# Fitting a nanobody to an acidic face of a CheY-like protein

A leucine stands out among the aspartates on one face of a CheY-like chemotaxis protein from the Rhizobium/Agrobacterium group, offering a greasy foothold in charged surroundings. This face was the target for a nanobody, whose residues are numbered here sequentially along the chain. All structures were computed, and every change in binding reflects a model's assessment of the interface, not a measurement.

Target sequence: MQQNTHEKPIVVLIVEDDALIRMDVADYISRPDITTLEAANADEALQILSERSDVDVIFTDVNMPGSMDGLQLAERVRELQSEIGIIIASGMVRVARSTLPSNAVFYEKPYDLEEVSASIRKLAHAA

Starting nanobody: DVQLVESGGGLVQPGGSLRLSCAASESIIGLGAMAWYRQGPGEQRELVAVITLLGKLRYADSVKGRFTISRDNAKNMVYLLMSNLRPEDTAVYYCNRSEYGPWGQGTQVTVSS

Predicted complex (target, then binder):
């Protein structure tokens, strides 16, 4: 009888220590089909992941202060939840490419947020 | 690198208004979100207002309803319209694209009777 015509939104966790950058990415990526969550560091990101089972994609900056950087976070996430899509953004192309977890998508800063949005959809559907 | 130059500060009476300007040496579309900060005498620098690339706004509670941030991408300008100014709004105001700096000279706003 009732017809549900709306698909469940893709859930993206954005990990970025700079508050302005984090807000800008979250605002830009947010769509009717994409819901964003925010974390200022790896510890907050892992806390969110421990509390939610519906995160489809993690988008993380490489250079972050705290207990681990974005590459270490991406490796940890891959170990814990192999199905989560991983997007890594860096201002240092050489370092990021050689150490990326398998099947992670990499963007050099400055990146095209429309391309990032398309990658998010691709990674969420491939899961 | 990008240079951000603040202007428009001055001496104003309580209840008055000022419009601060931030001129960027490069396209502010490429800079993304922009913000105004302020630092009062003996105080820590605090975030006042944010405008994202797509125009989402955020304000500190202490200025909400009195200040308006805006951007003019064509002119590479960011503005802060300050209304109903109070003595506690006295500070050096800074425009930036990152809370980690680098910081320019800022523009002094003094609210005094």
């Amino acid at each position: 009888m009732q017809q549900n015509t709306h698909e469940k939104p893709i859930v993206v966790l954005i990990v970025e220590d700079d508050a302005l950058i984090r807000m800008d990415v979250a605002d830009y990526i947010s769509r009717p089909d994409i819901t964003t969550l925010e974390a200022a560091n790896a510890d907050e990101a892992l806390q969110i992941l421990s509390e939610r089972s519906d995160v489809d994609v993690i988008f993380t900056d490489v250079n972050m202060p705290g207990s681990m950087d974005g590459l270490q976070l991406a490796e940890r996430v891959r170990e814990l939840q192999s199905e989560i899509g991983i997007i890594i953004a860096s201002g240092m192309v050489r370092v990021a490419r050689s150490t990326l977890p398998s099947n992670a998508v990499f963007y050099e800063k400055p990146y095209d947020l429309e391309e990032v949005s398309a990658s998010i959809r691709k990674l969420a559907h491939a899961a | 690198d990008v240079q951000l130059v603040e202007s428009g500060g001055g001496l104003v009476q309580p209840g008055g208004s000022l419009r601060l300007s931030c001129a960027a040496s490069e396209s502010i579309i490429g800079l993304g979100a922009m913000a105004w900060y302020r630092q009062g005498p003996g105080e820590q620098r605090e975030l006042v207002a944010v405008i994202t690339l797509l125009g989402k706004l955020r304000y500190a509670d202490s200025v909400k309803g009195r200040f308006t941030i805006s951007r003019d991408n064509a002119k590479n300008m960011v503005y802060l319209l300050m209304s109903n100014l109070r003595p506690e709004d006295t500070a050096v105001y800074y425009c930036n694209r990152s809370e980690y700096g680098p910081w320019g000279q800022g523009t002094q706003v003094t609210v005094s009777s």

In the starting model, the nanobody's CDR1 lay against target L20 and D24. CDR2 followed the same helix along M23, D24, D27 and Y28, while CDR3 reached D18 in the preceding loop. Each candidate was built on the running best and compared with it. All mutations were in the nanobody.

## A35L

Leucine at CDR1 position 35 made predicted affinity much lower. The original alanine rested against target L20, whereas the mutant could not be placed confidently on the target. Although two leucines are chemically compatible, there was probably too little room.

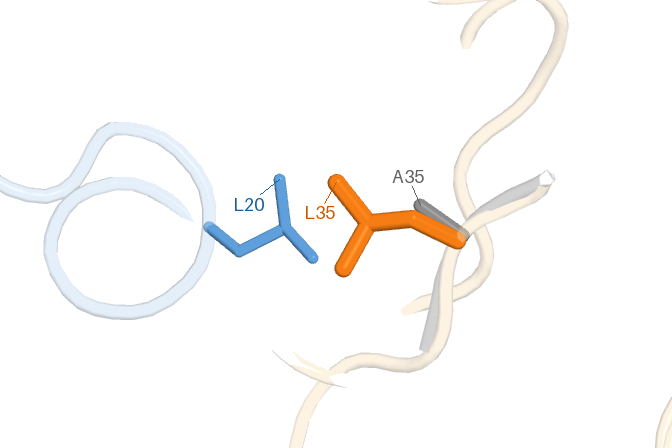
A35L laid onto the earlier pose beside target L20, with the old side chain gray, the new one orange and target residues blue. These views use one predicted model apiece and draw its polar contacts as dashes; a bond that most other predictions lack is treated as absent in the text.

## A35G

With glycine instead, predicted affinity was higher, and this candidate became the running best. Position 35 now only grazed target L20, but framework Y37 gained contact with that leucine. Nanobody R58 also formed a salt bridge with target E38, and E99 a backbone hydrogen bond with target D18. Removing a methyl group may have let the surfaces settle together.

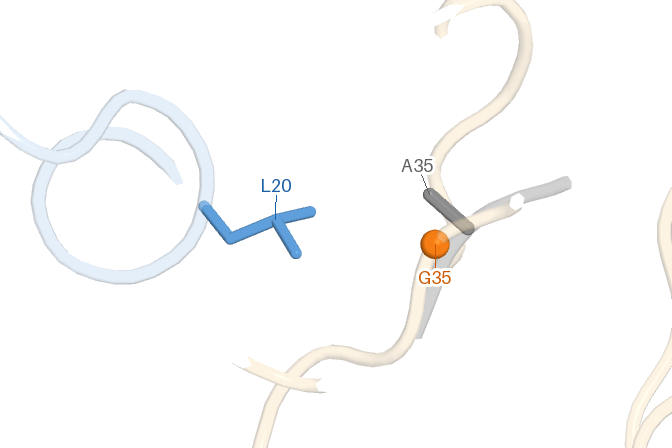
A35G beside target L20.

## G35D

Predicted affinity was far lower for G35D. Glycine's light touch on target L20 gave way to an uncertain binding arrangement. Aspartate presumably crowded the space, and its charge would be costly to bury against a leucine.

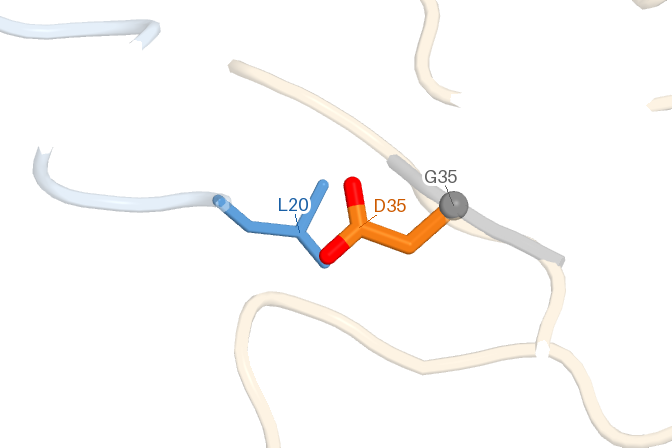
G35D laid onto the earlier pose beside target L20.

## Y100K

Y100K, in CDR3, left predicted affinity about the same and was not kept. Tyrosine had lain against target D17 and hydrogen-bonded to it, while lysine made a salt bridge there. One favorable interaction apparently replaced another.

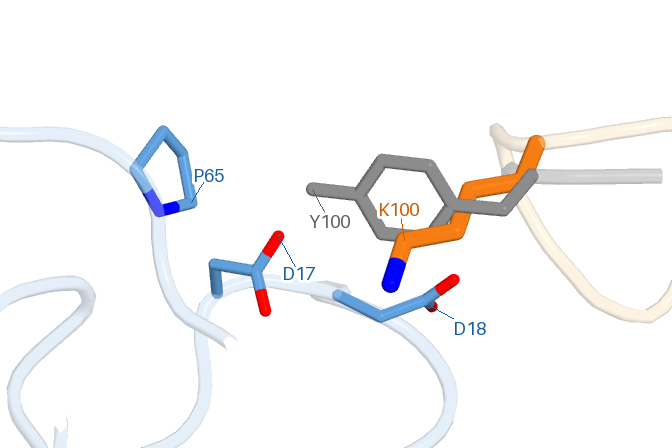
Y100K near target D17, D18 and P65.

## G35M

Methionine at position 35 gave much lower predicted affinity. Where glycine had brushed target L20, even this flexible side chain yielded no reliable complex. Alongside leucine and aspartate, it pointed to size as the shared problem.

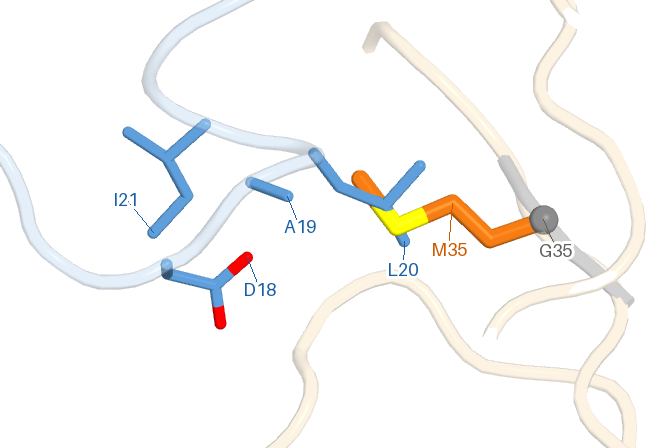
G35M laid onto the earlier pose near target D18, A19, L20 and I21.

## A33M+L54F+R58Y

This combination across CDR1 and CDR2 lowered predicted affinity sharply. Beforehand, A33 had touched target L20 and D24, L54 had lain on target D27 and Y28, and R58 had reached target M23 and E38. The candidate had no dependable pose, so no single mutation could be blamed.

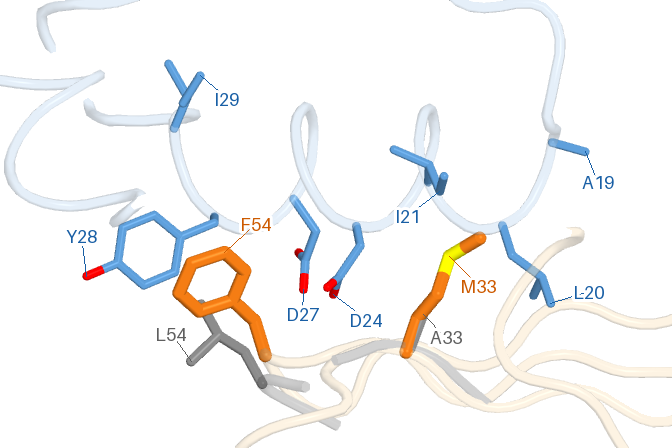
A33M and L54F laid onto the earlier pose near target L20, D24, D27 and Y28.

## A33K

Predicted affinity was also much lower with A33K. Alanine had fitted against target L20 and D24, with a backbone hydrogen bond to the latter, but the model could not seat the mutant convincingly. Lysine could in principle pair with aspartate, yet it was probably too long for this spot.

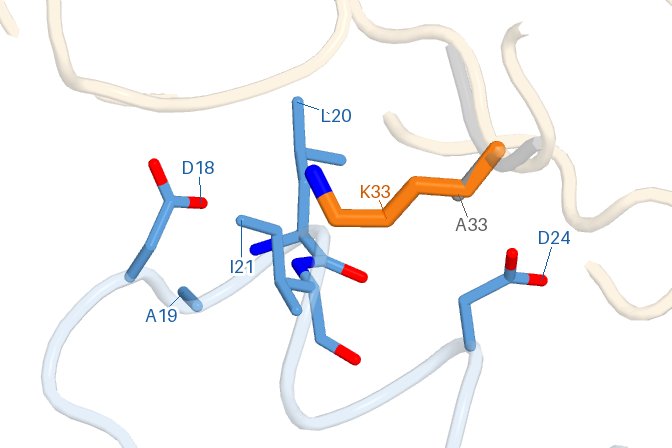
A33K laid onto the earlier pose near target L20, I21 and D24.

## R58F+Y100K+G101A

Together these mutations gave higher predicted affinity and a new running best. In CDR2, F58 gave up arginine's salt bridge to target E38 but kept contact with target M23, a natural partner for an aromatic ring. K100 again paired with target D17, while E99 stopped packing against target D18. CDR3 position 101 had no lasting contact before or after. Y100K alone had been neutral, so the gain probably involved the other mutations, though neither was isolated.

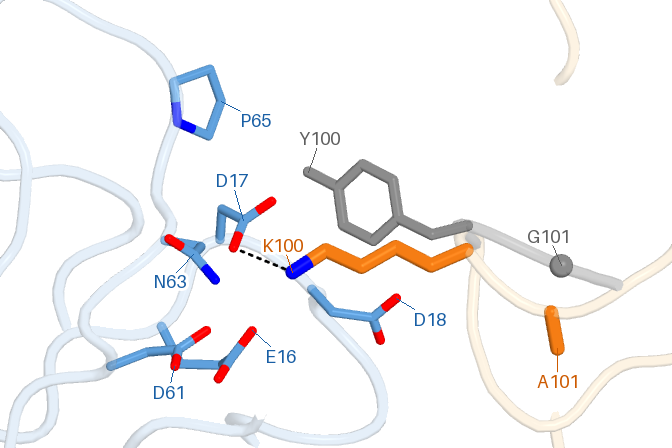
Y100K and G101A near target D17, D18 and N63.

## N96S

Shortening CDR3 residue 96 to serine left predicted affinity essentially unchanged, and asparagine stayed. Both side chains merely skimmed target L20. Nanobody L47 lost contact with target L20, and T52 with target M23, at no evident cost.

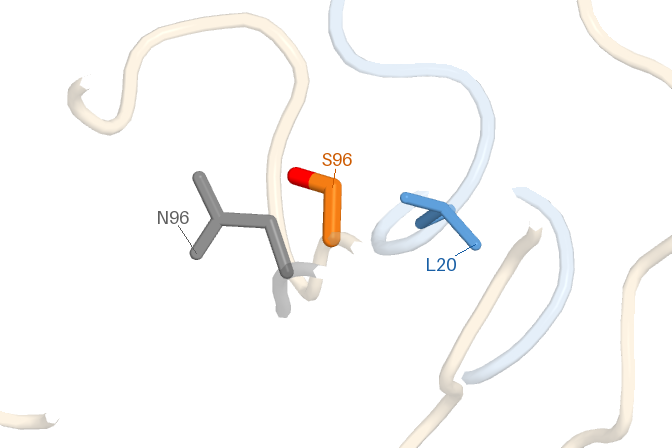
N96S beside target L20.

## S98G

Predicted affinity was higher after S98G in CDR3, which was carried forward. Serine's hydrogen bond to target D18 disappeared, leaving glycine in faint contact with D18 and L20. Elsewhere, K100 gained a hydrogen bond to the backbone of target N63 and L53 packed against target Y28, although T52 lost contact with target M23. A smaller, more flexible residue may have helped the loop settle.

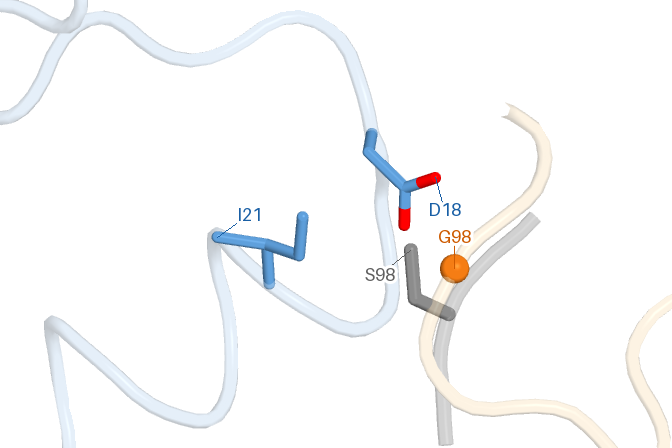
S98G near target D18 and I21.

## L54Y

Tyrosine at CDR2 position 54 gave lower predicted affinity. Like leucine, it lay against target Y28, but its neighbors suffered. T52 stopped packing on target D24, and L53 lost both its backbone hydrogen bond to D24 and its contact with Y28. The ring may have displaced the loop.

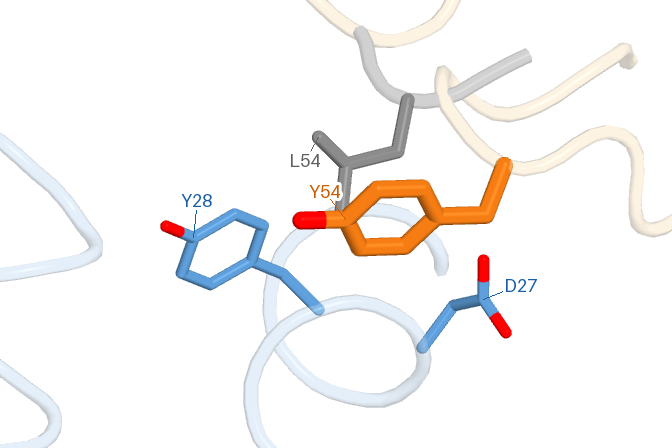
L54Y beside target D27 and Y28.

## T52R+F58W+K100H

This candidate had far lower predicted affinity. In CDR2, arginine made a salt bridge with target D27 and touched M23, but lost threonine's fit against D24. W58 remained on target M23. H100 gave up lysine's bonds to target D17 and N63, only brushing I21, D61 and K109. Nanobody E99 came near the like-charged target D18, L53 lost its bond to target D24, and K56 left target D27. The new salt bridge evidently could not offset the combined disruption.

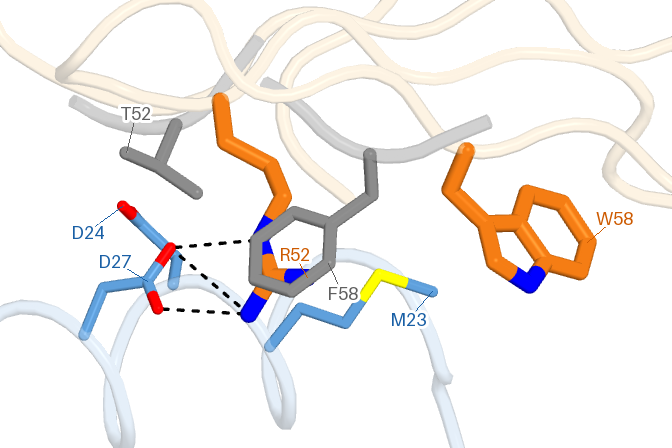
T52R and F58W near target M23, D24 and D27.

## L54F

L54F made predicted affinity lower. Phenylalanine kept contact with target Y28 and added D27, yet T52 and L53 lost the same interactions as with tyrosine. This implicated the bulky ring rather than tyrosine's hydroxyl group.

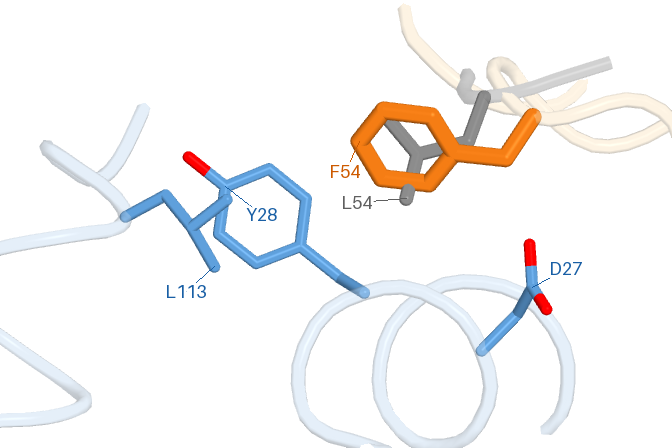
L54F near target D27, Y28 and L113.

## T52N

Predicted affinity was much lower with asparagine at position 52. Threonine had nestled against target D24 and D27 and hydrogen-bonded to D27, whereas asparagine bonded to D24 instead. Nanobody A33 and L53 both lost their backbone bonds to D24, and A33 left target L20. Threonine's compact shape seemed to support the surrounding network in a way that polarity alone could not.

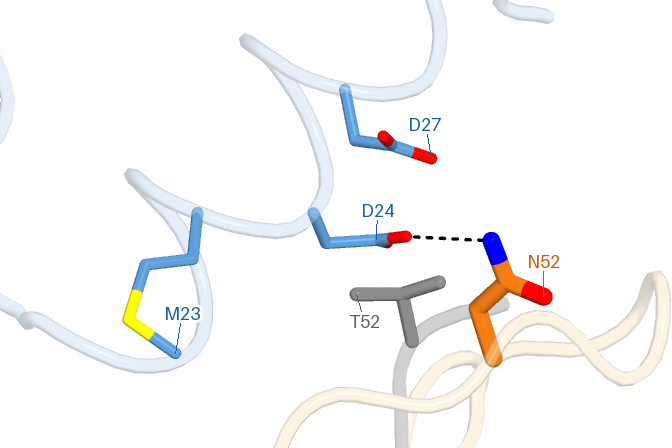
T52N near target M23, D24 and D27.

## F58I

Exchanging F58 for isoleucine made little difference to predicted affinity, so phenylalanine remained. Both packed against target M23, suggesting that a nonpolar side chain sufficed without being aromatic.

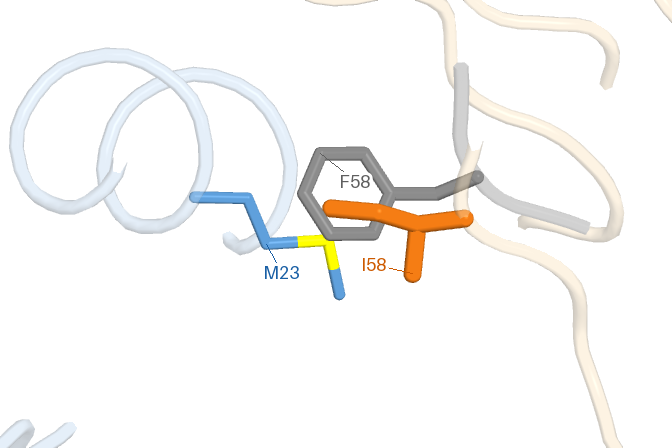
F58I beside target M23.

## M34W

Predicted affinity held roughly steady with M34W in CDR1, which was not adopted. Old and new residues alike hardly reached target L20. This side chain usually points into the nanobody core, which may explain its small influence. A33 lost its backbone bond to target D24, and Y37 its contact with target L20, so the contacts alone did not explain the tolerance.

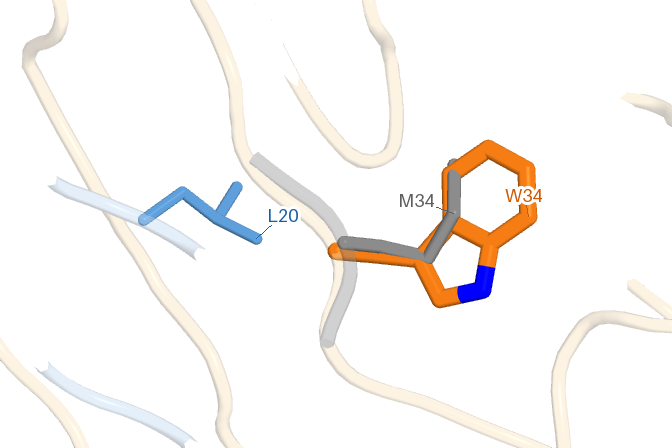
M34W near target L20.

## G98L

Leucine at position 98 led to much lower predicted affinity. Glycine had sat lightly beside target D18 and L20, but the mutant had no trustworthy pose. As at position 35, a bulky side chain probably did not fit.

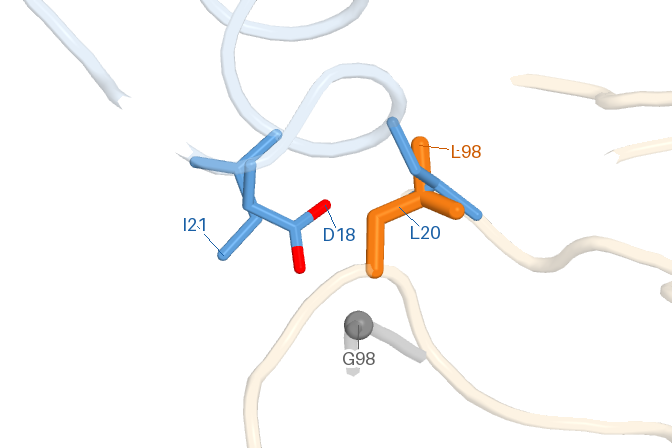
G98L laid onto the earlier pose near target D18, L20 and I21.

## T52K+L53F+L54I

Remodelling this stretch of CDR2 left predicted affinity far lower. F53 and I54 preserved the leucines' contacts with target Y28, and the backbone bond from position 53 to target D24 survived. K52 touched target M23 and D27 but lost threonine's D27 hydrogen bond and D24 packing, while nanobody K56 gained a salt bridge to D27. Losing threonine was a plausible cause, given T52N, but was not tested separately here.

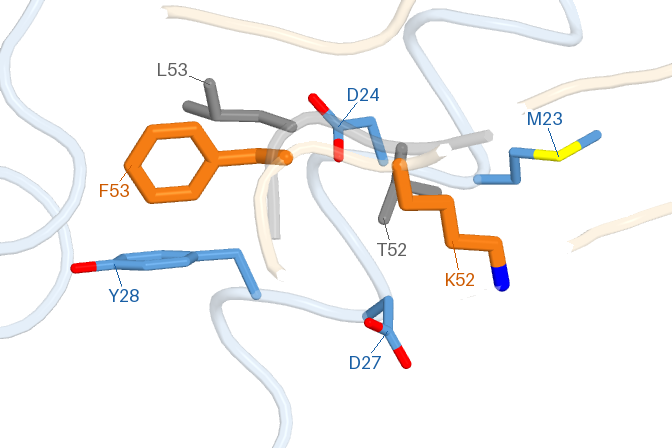
T52K and L53F near target M23, D24, D27 and Y28.

## F58K+G98S+E99P

These mutations together gave much lower predicted affinity. K58 put a charged side chain against target M23, and S98 restored the hydrogen bond to target D18. P99 packed on D18 but, lacking an amide hydrogen, could not donate a backbone bond in glutamate's place. T52 regained target M23, while Y37 lost target L20. Reversing the helpful S98G mutation probably contributed, though the effects could not be separated.

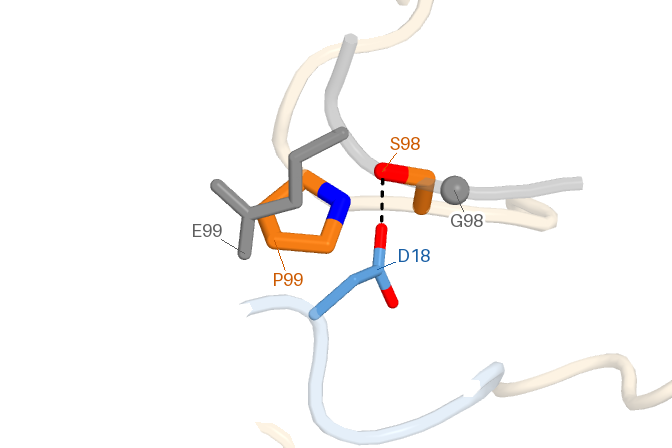
G98S and E99P beside target D18.

## The resulting design and what the target favors

The best design overall was A35G+R58F+S98G+Y100K+G101A. Its predicted affinity was much higher than that of the starting nanobody, although the modelled interface was only moderately confident.

Final nanobody: DVQLVESGGGLVQPGGSLRLSCAASESIIGLGAMGWYRQGPGEQRELVAVITLLGKLFYADSVKGRFTISRDNAKNMVYLLMSNLRPEDTAVYYCNRGEKAPWGQGTQVTVSS

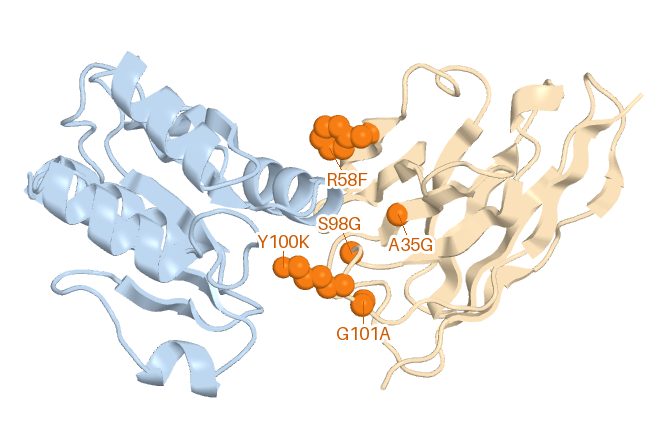
The final complex, with the target pale blue, the nanobody pale orange and side chains that differ from the start shown as orange spheres.

Above all, the predictions favored leaving room for target L20. That meant glycine at nanobody positions 35 and 98 and alanine at 33, with Y37, L47 and V50 supplying nonpolar packing. Along the helix, they favored phenylalanine or isoleucine at 58 against target M23, threonine at 52 to hydrogen-bond with target D27, and leucine at 54 against target Y28. The backbones of nanobody residues 33 and 53 held target D24. At the acidic loop, the backbone of E99 engaged target D18, and K100 reached target D17 and N63, although tyrosine had served about as well when compared directly.

The predictions argued against bulk at nanobody positions 33, 35 and 98, aromatic rings at 54, and replacing T52. Despite the target's many aspartates, they favored a close fit and intact hydrogen bonds over simply adding positive charge.